Biochemist: Which surface of the target does this minibinder cover?

Structural biologist: A largely helical face of a DNA-binding MarR family transcriptional regulator from Actinomycetes, including the loops between its helices. The structures are all computed, and each effect on binding is a judgment drawn from a predicted interface, with nothing measured.

Biochemist: The target sequence is: MNQQRQRVLDGLRELAAIQSELGRRYARSRQMHPTDAAAIVEIITAEEHGRPLTPARLAERIGLTTGATSILLNRLEDAGHIVRTRENSDRRIVTLHSTPDIRADADDYYEPLAHRLDAALHDHSPAELALIEATVDRLRSTINAYLEDPR

The starting binder is: PETLESAVDFFEELLRGAREPAAKLAAVGDDDELEREVRHRLRLAADEMEWSIERYPGAEERFRRVLQ

The two are predicted to dock like this:
Amino acid sequence: MNQQRQRVLDGLRELAAIQSELGRRYARSRQMHPTDAAAIVEIITAEEHGRPLTPARLAERIGLTTGATSILLNRLEDAGHIVRTRENSDRRIVTLHSTPDIRADADDYYEPLAHRLDAALHDHSPAELALIEATVDRLRSTINAYLEDPR
Amino acid sequence: PETLESAVDFFEELLRGAREPAAKLAAVGDDDELEREVRHRLRLAADEMEWSIERYPGAEERFRRVLQ
């Protein structure tokens, strides 16, 4: 493998690990169960991307059993952090949505970092940003295709 | 409220979910994916327990009972 391409992939892997640490810090700052905080971040992120998670997809993302997922979702709902919504197109499908209060809380915690990340990208030209975006999309699509490959 | 109880139930469910992969790993002897799955479930369970012990009176004894 080319050393520069290898360094890019290593950097993306390290970035993902750092994002996990940010989630644990969010949990401690809000005196929240660490797994609950991780779930909230996943639910908010999926909503922002226009693809709200089902309970099964959340369980896959965090590595939970069905029973553990049920317990977690019940306490997140009881705490007023999420609501479960049935899809109009198929009432058997349940999707998970953050409440305005928890979304505002997460925004308050993560917004200072978002501003710093935006500033870090400020000196990039539109063409450079388009290349980065296209590269990230290509890598994401490649990994998703690999995960969906039946074997 | 039953906040400690939900933490104990969550812990127990994660341990229960680790039983089958752990048994398969013991039977096969060496499987990186099974080992990673077991370690992940146990890590989440440990995180829940550690967090709860710091917050809830009597939590340590409750978790000890589940481990027995």
């Amino acid at each position: 493998m080319n050393q520069q391409r290898q360094r890019v992939l290593d950097g993306l892997r390290e970035l993902a690990a750092i994002q996990s640490e940010l989630g644990r810090r969010y949990a401690r700052s809000r005196q929240m169960h660490p797994t609950d905080a991780a779930a909230i971040v996943e639910i908010i992120t999926a909503e922002e991307h226009g693809r709200p998670l089902t309970p099964a997809r959340l369980a896959e993302r965090i590595g939970l059993t069905t029973g553990a997922t049920s317990i977690l979702l019940n306490r997140l709902e009881d705490a007023g952090h999420i609501v479960r919504t049935r899809e109009n197109s198929d009432r058997r499908i349940v999707t998970l949505h953050s409440t305005p209060d928890i979304r505002a809380d997460a925004d308050d915690y993560y917004e200072p970092l978002a501003h710093r990340l935006d500033a870090a990208l400020h000196d990039h030209s539109p063409a450079e940003l388009a290349l980065i975006e296209a590269t990230v999309d290509r890598l994401r699509s490649t990994i998703n295709a690999y995960l969906e490959d039946p074997r | 409220p039953e906040t400690l109880e939900s933490a104990v139930d969550f812990f127990e469910e994660l341990l229960r979910g680790a039983r089958e992969p752990a048994a398969k790993l013991a039977a096969v002897g060496d499987d990186d994916e099974l080992e990673r799955e077991v370690r992940h479930r146990l890590r989440l369970a440990a995180d829940e327990m550690e967090w709860s012990i710091e917050r809830y009176p009597g939590a340590e004894e409750r978790f000890r009972r589940v481990l027995q």

How do they meet?

Structural biologist: On the binder's first helix, Phe10 rests against target Thr35, Leu64, Ala68, Ile71 and Leu72, with binder Glu13 and Leu14 alongside. On its second helix, His40 hydrogen-bonds to the backbone of target Ile62, Glu48 engages target His33 and Arg75, and Trp51 covers target Gln31 through Pro34.

Biochemist: The first step is K24R, in the binder's first helix. What happens?

Structural biologist: It scores below the start, which remains the working design. Neither lysine nor arginine keeps a lasting contact with the target. Binder Leu14 loses touch with target Ala68, but the contacts don't reveal why.

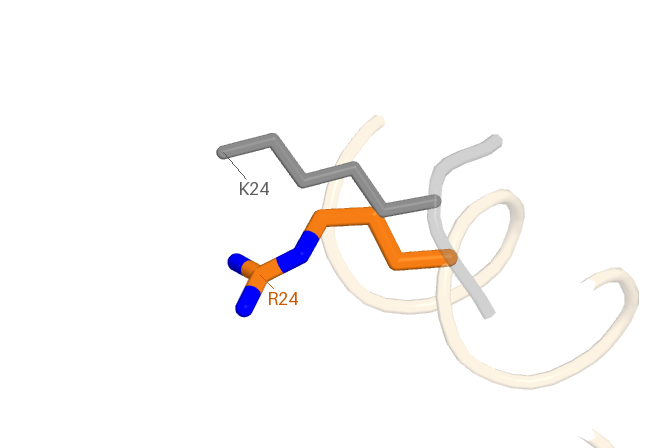
K24R, with the old side chain gray and the new one orange; target residues, blue in these close-ups, are too distant to appear. Only one of the repeated predictions is pictured each time, with dashes for its possible hydrogen bonds; the description keeps to bonds found in a majority of the models.

Biochemist: And S6D/L14I, both in that helix?

Structural biologist: The calculation strongly disfavors the pair and cannot place the binder reliably. Binder Ser6 only grazed target Ile71 and Arg75, while Leu14 lay against target Ala68. Isoleucine branches close to the backbone and may fit poorly there, but either substitution could be responsible.

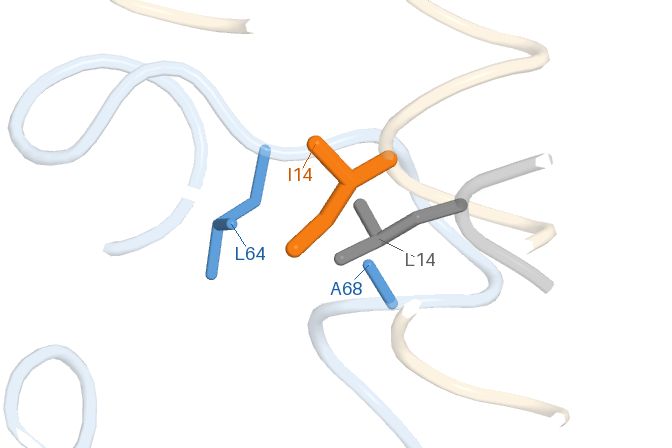
L14I beside target Leu64 and Ala68.

Biochemist: What about L44W/E48Y, in the second helix?

Structural biologist: It scores below the working design. Binder Leu44 had only glancing contacts, whereas tryptophan reaches target Pro34, Thr35, Ala38, Ile62 and Leu64 and hydrogen-bonds to the Ile62 backbone. However, Tyr48 merely leans on target His33, without the glutamate's hydrogen bond or its salt bridge to Arg75. Binder Phe10 and Leu14 also lose some packing. These losses may outweigh the added bulk.

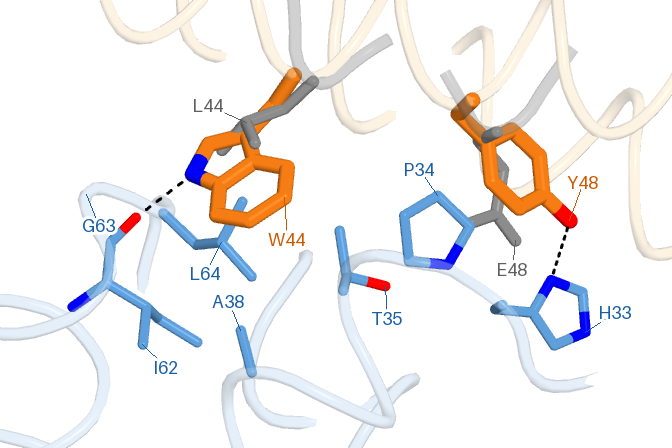
L44W/E48Y with target His33, Pro34, Thr35, Ile62 and Leu64.

Biochemist: How does E13K/S52A fare?

Structural biologist: It scores about level, so the working design stays. Binder Glu13 touched target Gly67, Ala68 and Ile71; lysine keeps only Ile71. Ala52 gives up the serine's faint contact with target His33. Binder Glu48 gains hydrogen bonds to target Thr35 while Phe10 and Leu14 lose packing, so gains and losses may cancel.

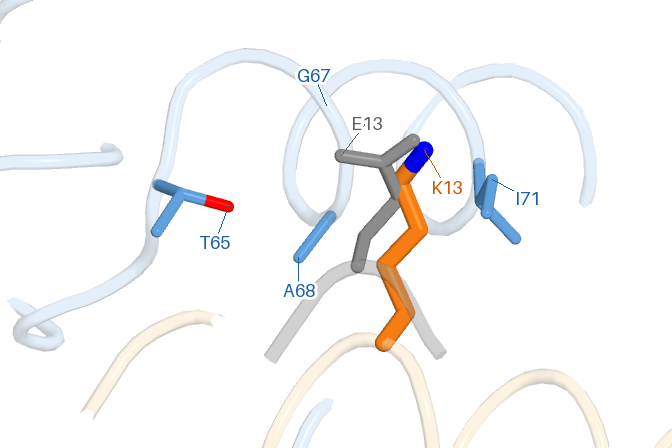
E13K near target Gly67, Ala68 and Ile71.

Biochemist: And E13K/E48W?

Structural biologist: That scores far below the working design, with no dependable binding arrangement. Since E13K was tolerated alongside S52A, suspicion falls on Trp48, which cannot reproduce the glutamate's charge pairing with target Arg75.

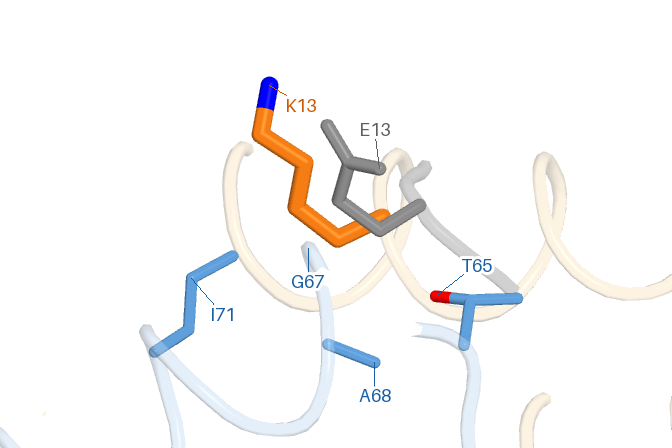
E13K, overlaid on the earlier design's pose, near target Gly67, Ala68 and Ile71.

Biochemist: What does S6T/L44M do?

Structural biologist: It is favored by the calculation and becomes the working design. Binder Met44 settles against target Ile62, Gly63 and Leu64, which leucine only brushed; a flexible, unbranched side chain plausibly follows this loop better. Thr6 makes no lasting contact. Elsewhere, binder Glu2 gains a salt bridge to target Arg75, and Glu13 a hydrogen bond to target Thr65, while Phe10, Leu14 and His40 shed some packing. The credit belongs to the pair.

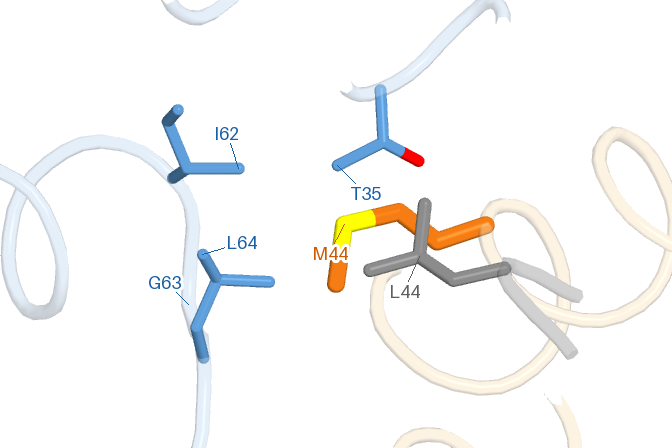
L44M beside target Thr35, Ile62, Gly63 and Leu64.

Biochemist: From there, M44Y/E48W?

Structural biologist: It is strongly disfavored, and the binder's position becomes uncertain. In the working design, Met44 lines the target loop and Glu48 hydrogen-bonds to target His33 and to both the side chain and backbone of Thr35. Two large rings may crowd these sites, and tryptophan cannot accept those hydrogen bonds.

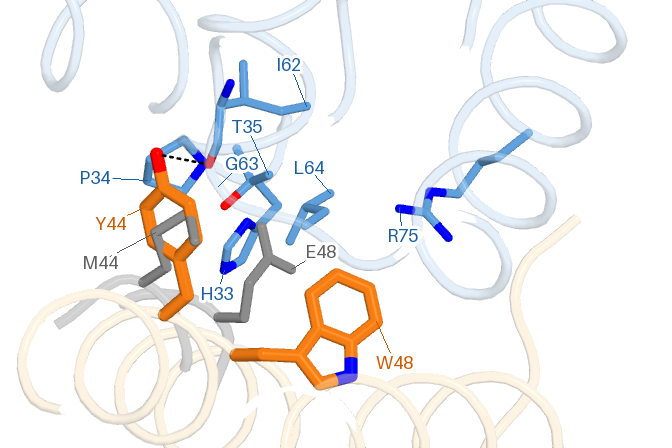
M44Y/E48W with target His33, Thr35, Ile62, Gly63 and Leu64.

Biochemist: What about E48R alone?

Structural biologist: It scores far below the working design, again without a trustworthy placement. This isolates binder position 48. Arginine replaces a hydrogen-bond acceptor with a donor and brings positive charge near target Arg75. I infer that the site around target His33 and Thr35 wants a carboxylate, which also fits the tyrosine and tryptophan variants.

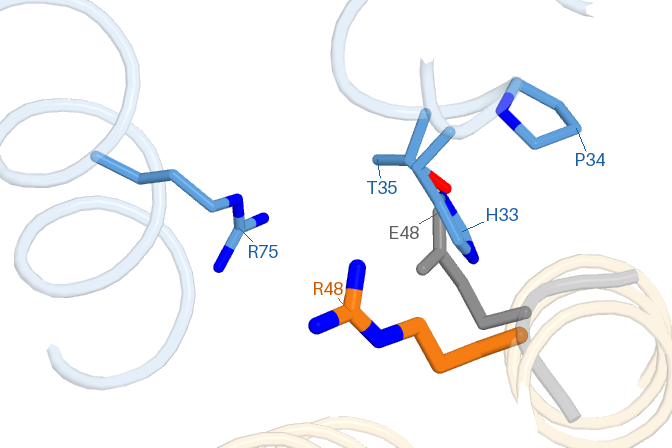
E48R near target His33, Pro34, Thr35 and Arg75.

Biochemist: And F10V/E37A, one in each helix?

Structural biologist: The calculation disfavors it heavily and finds no convincing complex. Binder Phe10 spanned target Thr35, Ala68, Ile71, Leu72 and Arg75, while Glu37 had no stable contact. Valine is probably too short to fill that largely nonpolar patch, though E37A may contribute.

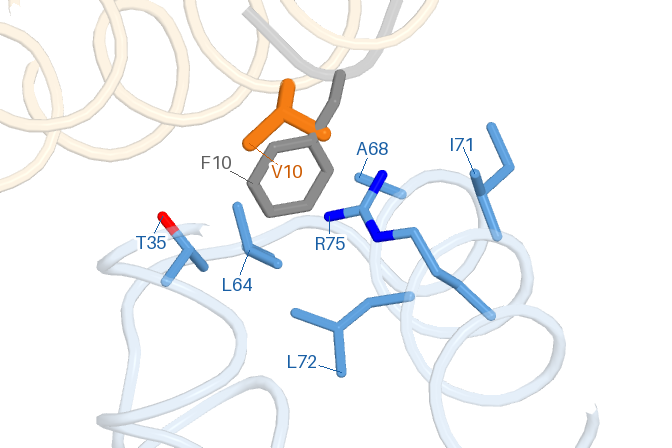
F10V facing target Thr35, Ala68, Ile71, Leu72 and Arg75.

Biochemist: How about M44T/W51Q?

Structural biologist: That falls far below the working design, with the docking unresolved. Binder Met44 covered target Ile62 through Leu64, and Trp51 covered Gln31 through Pro34, hydrogen-bonding to the Met32 backbone. Smaller, more polar replacements probably weaken both patches, but their effects can't be separated.

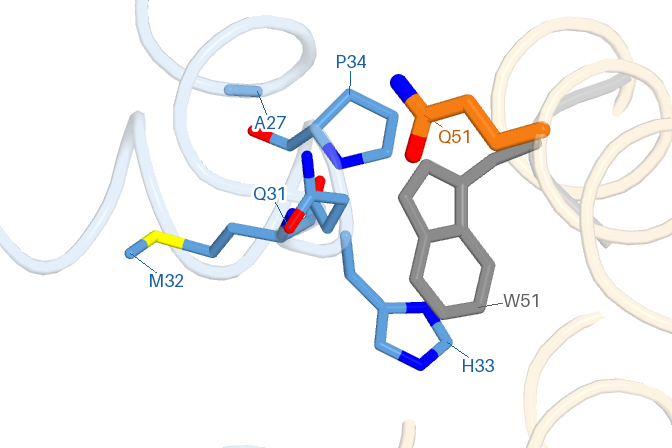
W51Q, overlaid on the earlier design's pose, near target Gln31, Met32, His33 and Pro34.

Biochemist: And W51Y by itself?

Structural biologist: It scores above the working design and is carried forward. Tyrosine covers the same target stretch, with its hydrogen bond going to the backbone of Gln31 instead of Met32. The smaller ring may sit more comfortably while still offering a flat packing face.

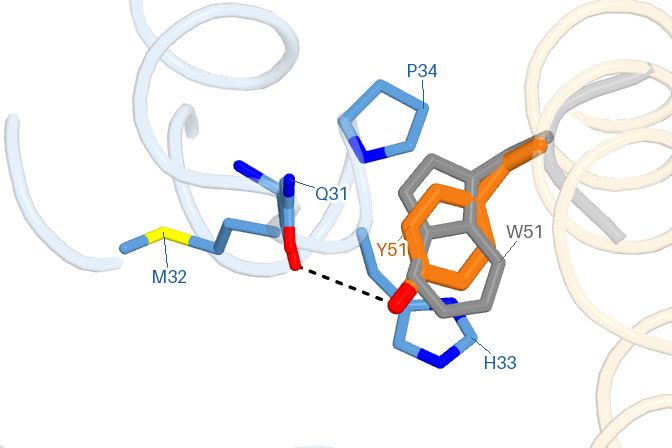
W51Y against target Gln31, Met32, His33 and Pro34.

Biochemist: What comes of T6D/S52A?

Structural biologist: The pair is favored, giving a new working design, though the contacts don't explain it. Binder Thr6 only skimmed target Ile71, and neither Asp6 nor Ala52 touches the target consistently. Binder Tyr51 even loses its hydrogen bond to target Gln31, so that bond seems dispensable. Aspartate near a helix's start and alanine within a helix can both stabilize the fold. Tolerance of Asp6 here also points toward L14I as the earlier problem, although the background differs.

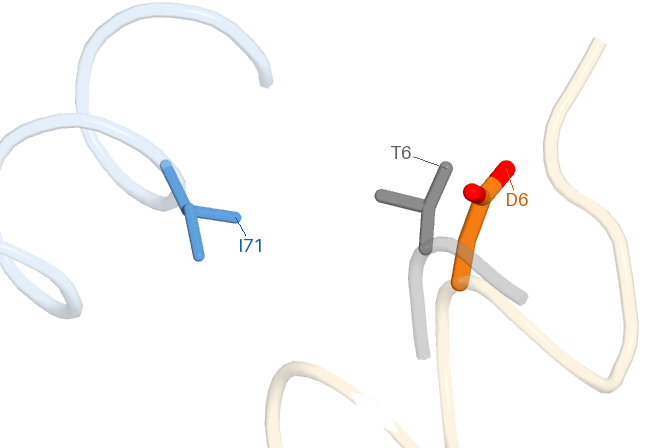
T6D near target Ile71.

Biochemist: And F10N/E33V?

Structural biologist: It is strongly disfavored, and no reliable pose emerges. Binder Glu33 had just a marginal contact with target Tyr146, whereas Phe10 filled the patch around target Ala68, Ile71 and Leu72. Asparagine is small and polar. As with valine, losing the ring is the likelier cause, though neither substitution was tested alone.

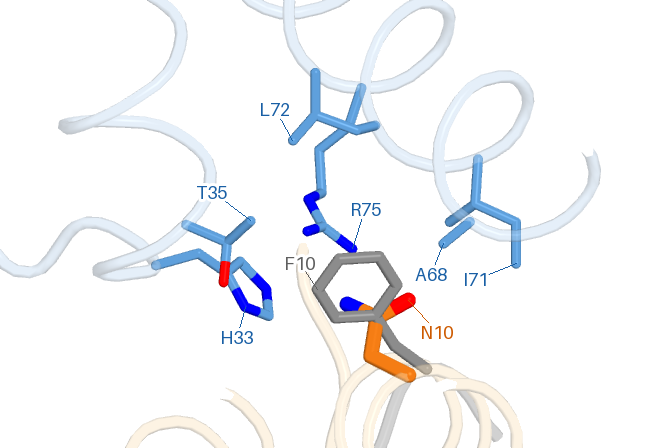
F10N, overlaid on the earlier design's pose, near target Thr35, Ala68, Ile71 and Leu72.

Biochemist: What about R41L/R43D, in the second helix?

Structural biologist: It scores far below the working design, and the prediction cannot settle on a placement. Binder Arg41 touched target Gly63, and Arg43 lay against target Arg24 despite their like charges. Aspartate might seem a natural partner for Arg24, but it is short and a poor helix former. Lost packing or a weakened helix could be involved; the cause remains open.

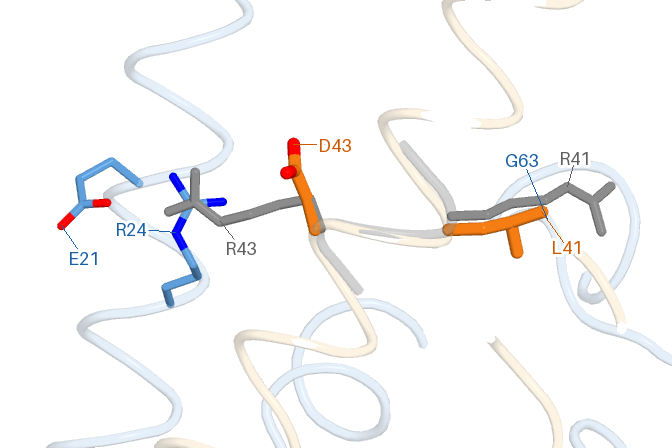
R41L/R43D, overlaid on the earlier design's pose, near target Glu21, Arg24 and Gly63.

Biochemist: How does E13K/Y51W compare?

Structural biologist: It is disfavored by the calculation. Binder Lys13 keeps contact with target Gly67 and Ala68 and adds Ile71, but loses the glutamate's hydrogen bond to Thr65. Trp51 regains its bond to the target Met32 backbone. The result agrees with the earlier preference for tyrosine, though the missing Thr65 bond may matter too.

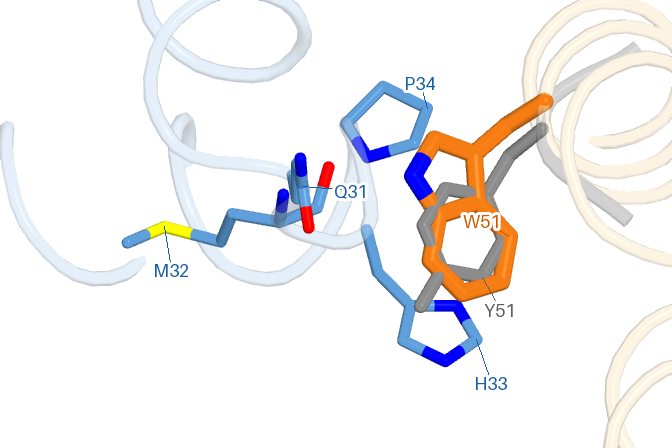
Y51W beside target Gln31, Met32, His33 and Pro34.

Biochemist: And E2T/M44N?

Structural biologist: That scores far below the working design. Binder Glu2, in the opening loop, hydrogen-bonded to target His33 and paired with Arg75; threonine scarcely reaches His33. Asn44 touches target Thr35 and hydrogen-bonds to the backbone of Ile62 and Gly63, but gives up methionine's packing. Binder Asp47 also loses its salt bridge to target Arg24, and Arg41 its contact with Gly63. The new hydrogen bonds apparently cannot make up for all this.

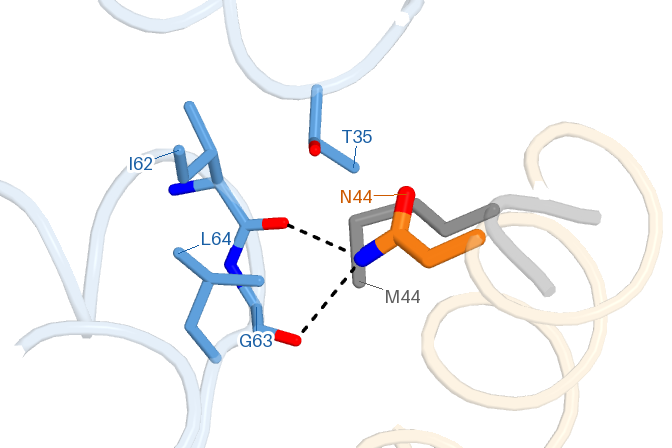
M44N with target Thr35, Ile62, Gly63 and Leu64.

Biochemist: Which design comes out best overall?

Structural biologist: The one carrying S6D/L44M/W51Y/S52A. It scores far above the start, with a confidently predicted interface.

Its sequence is: PETLEDAVDFFEELLRGAREPAAKLAAVGDDDELEREVRHRLRMAADEMEYAIERYPGAEERFRRVLQ

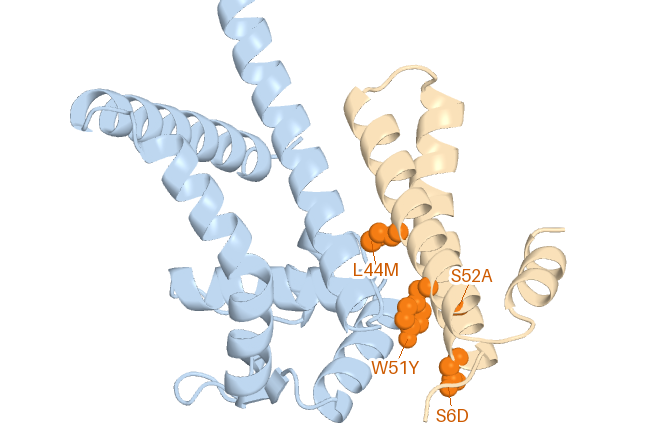
The final complex, with the target pale blue, the binder pale orange and side chains that differ from the start as orange spheres.

Biochemist: So what does this target want from a binder?

Structural biologist: The predictions favor a large nonpolar ring at binder position 10, against target Ala68, Ile71 and Leu72, and a flexible methionine at 44, along target Ile62 through Leu64. Both inferences rest on paired substitutions. Single substitutions give firmer support to glutamate at 48, facing target His33 and Thr35, and to tyrosine over tryptophan at 51, against target Met32 through Pro34.

Around that core, the favored design matches the target's arginines with acids: binder Glu2 with Arg75, Asp47 with Arg24 and Glu54 with Arg28. Binder Glu13 hydrogen-bonds to target Thr65, and His40 to the Ile62 backbone.

The calculations argue against positive charge or aromatic bulk at 48, small side chains at 10, short polar ones or large rings at 44, and replacing binder Arg41 and Arg43 together. Extra hydrogen bonds are not predicted to help when they come at the expense of packing and charge pairing.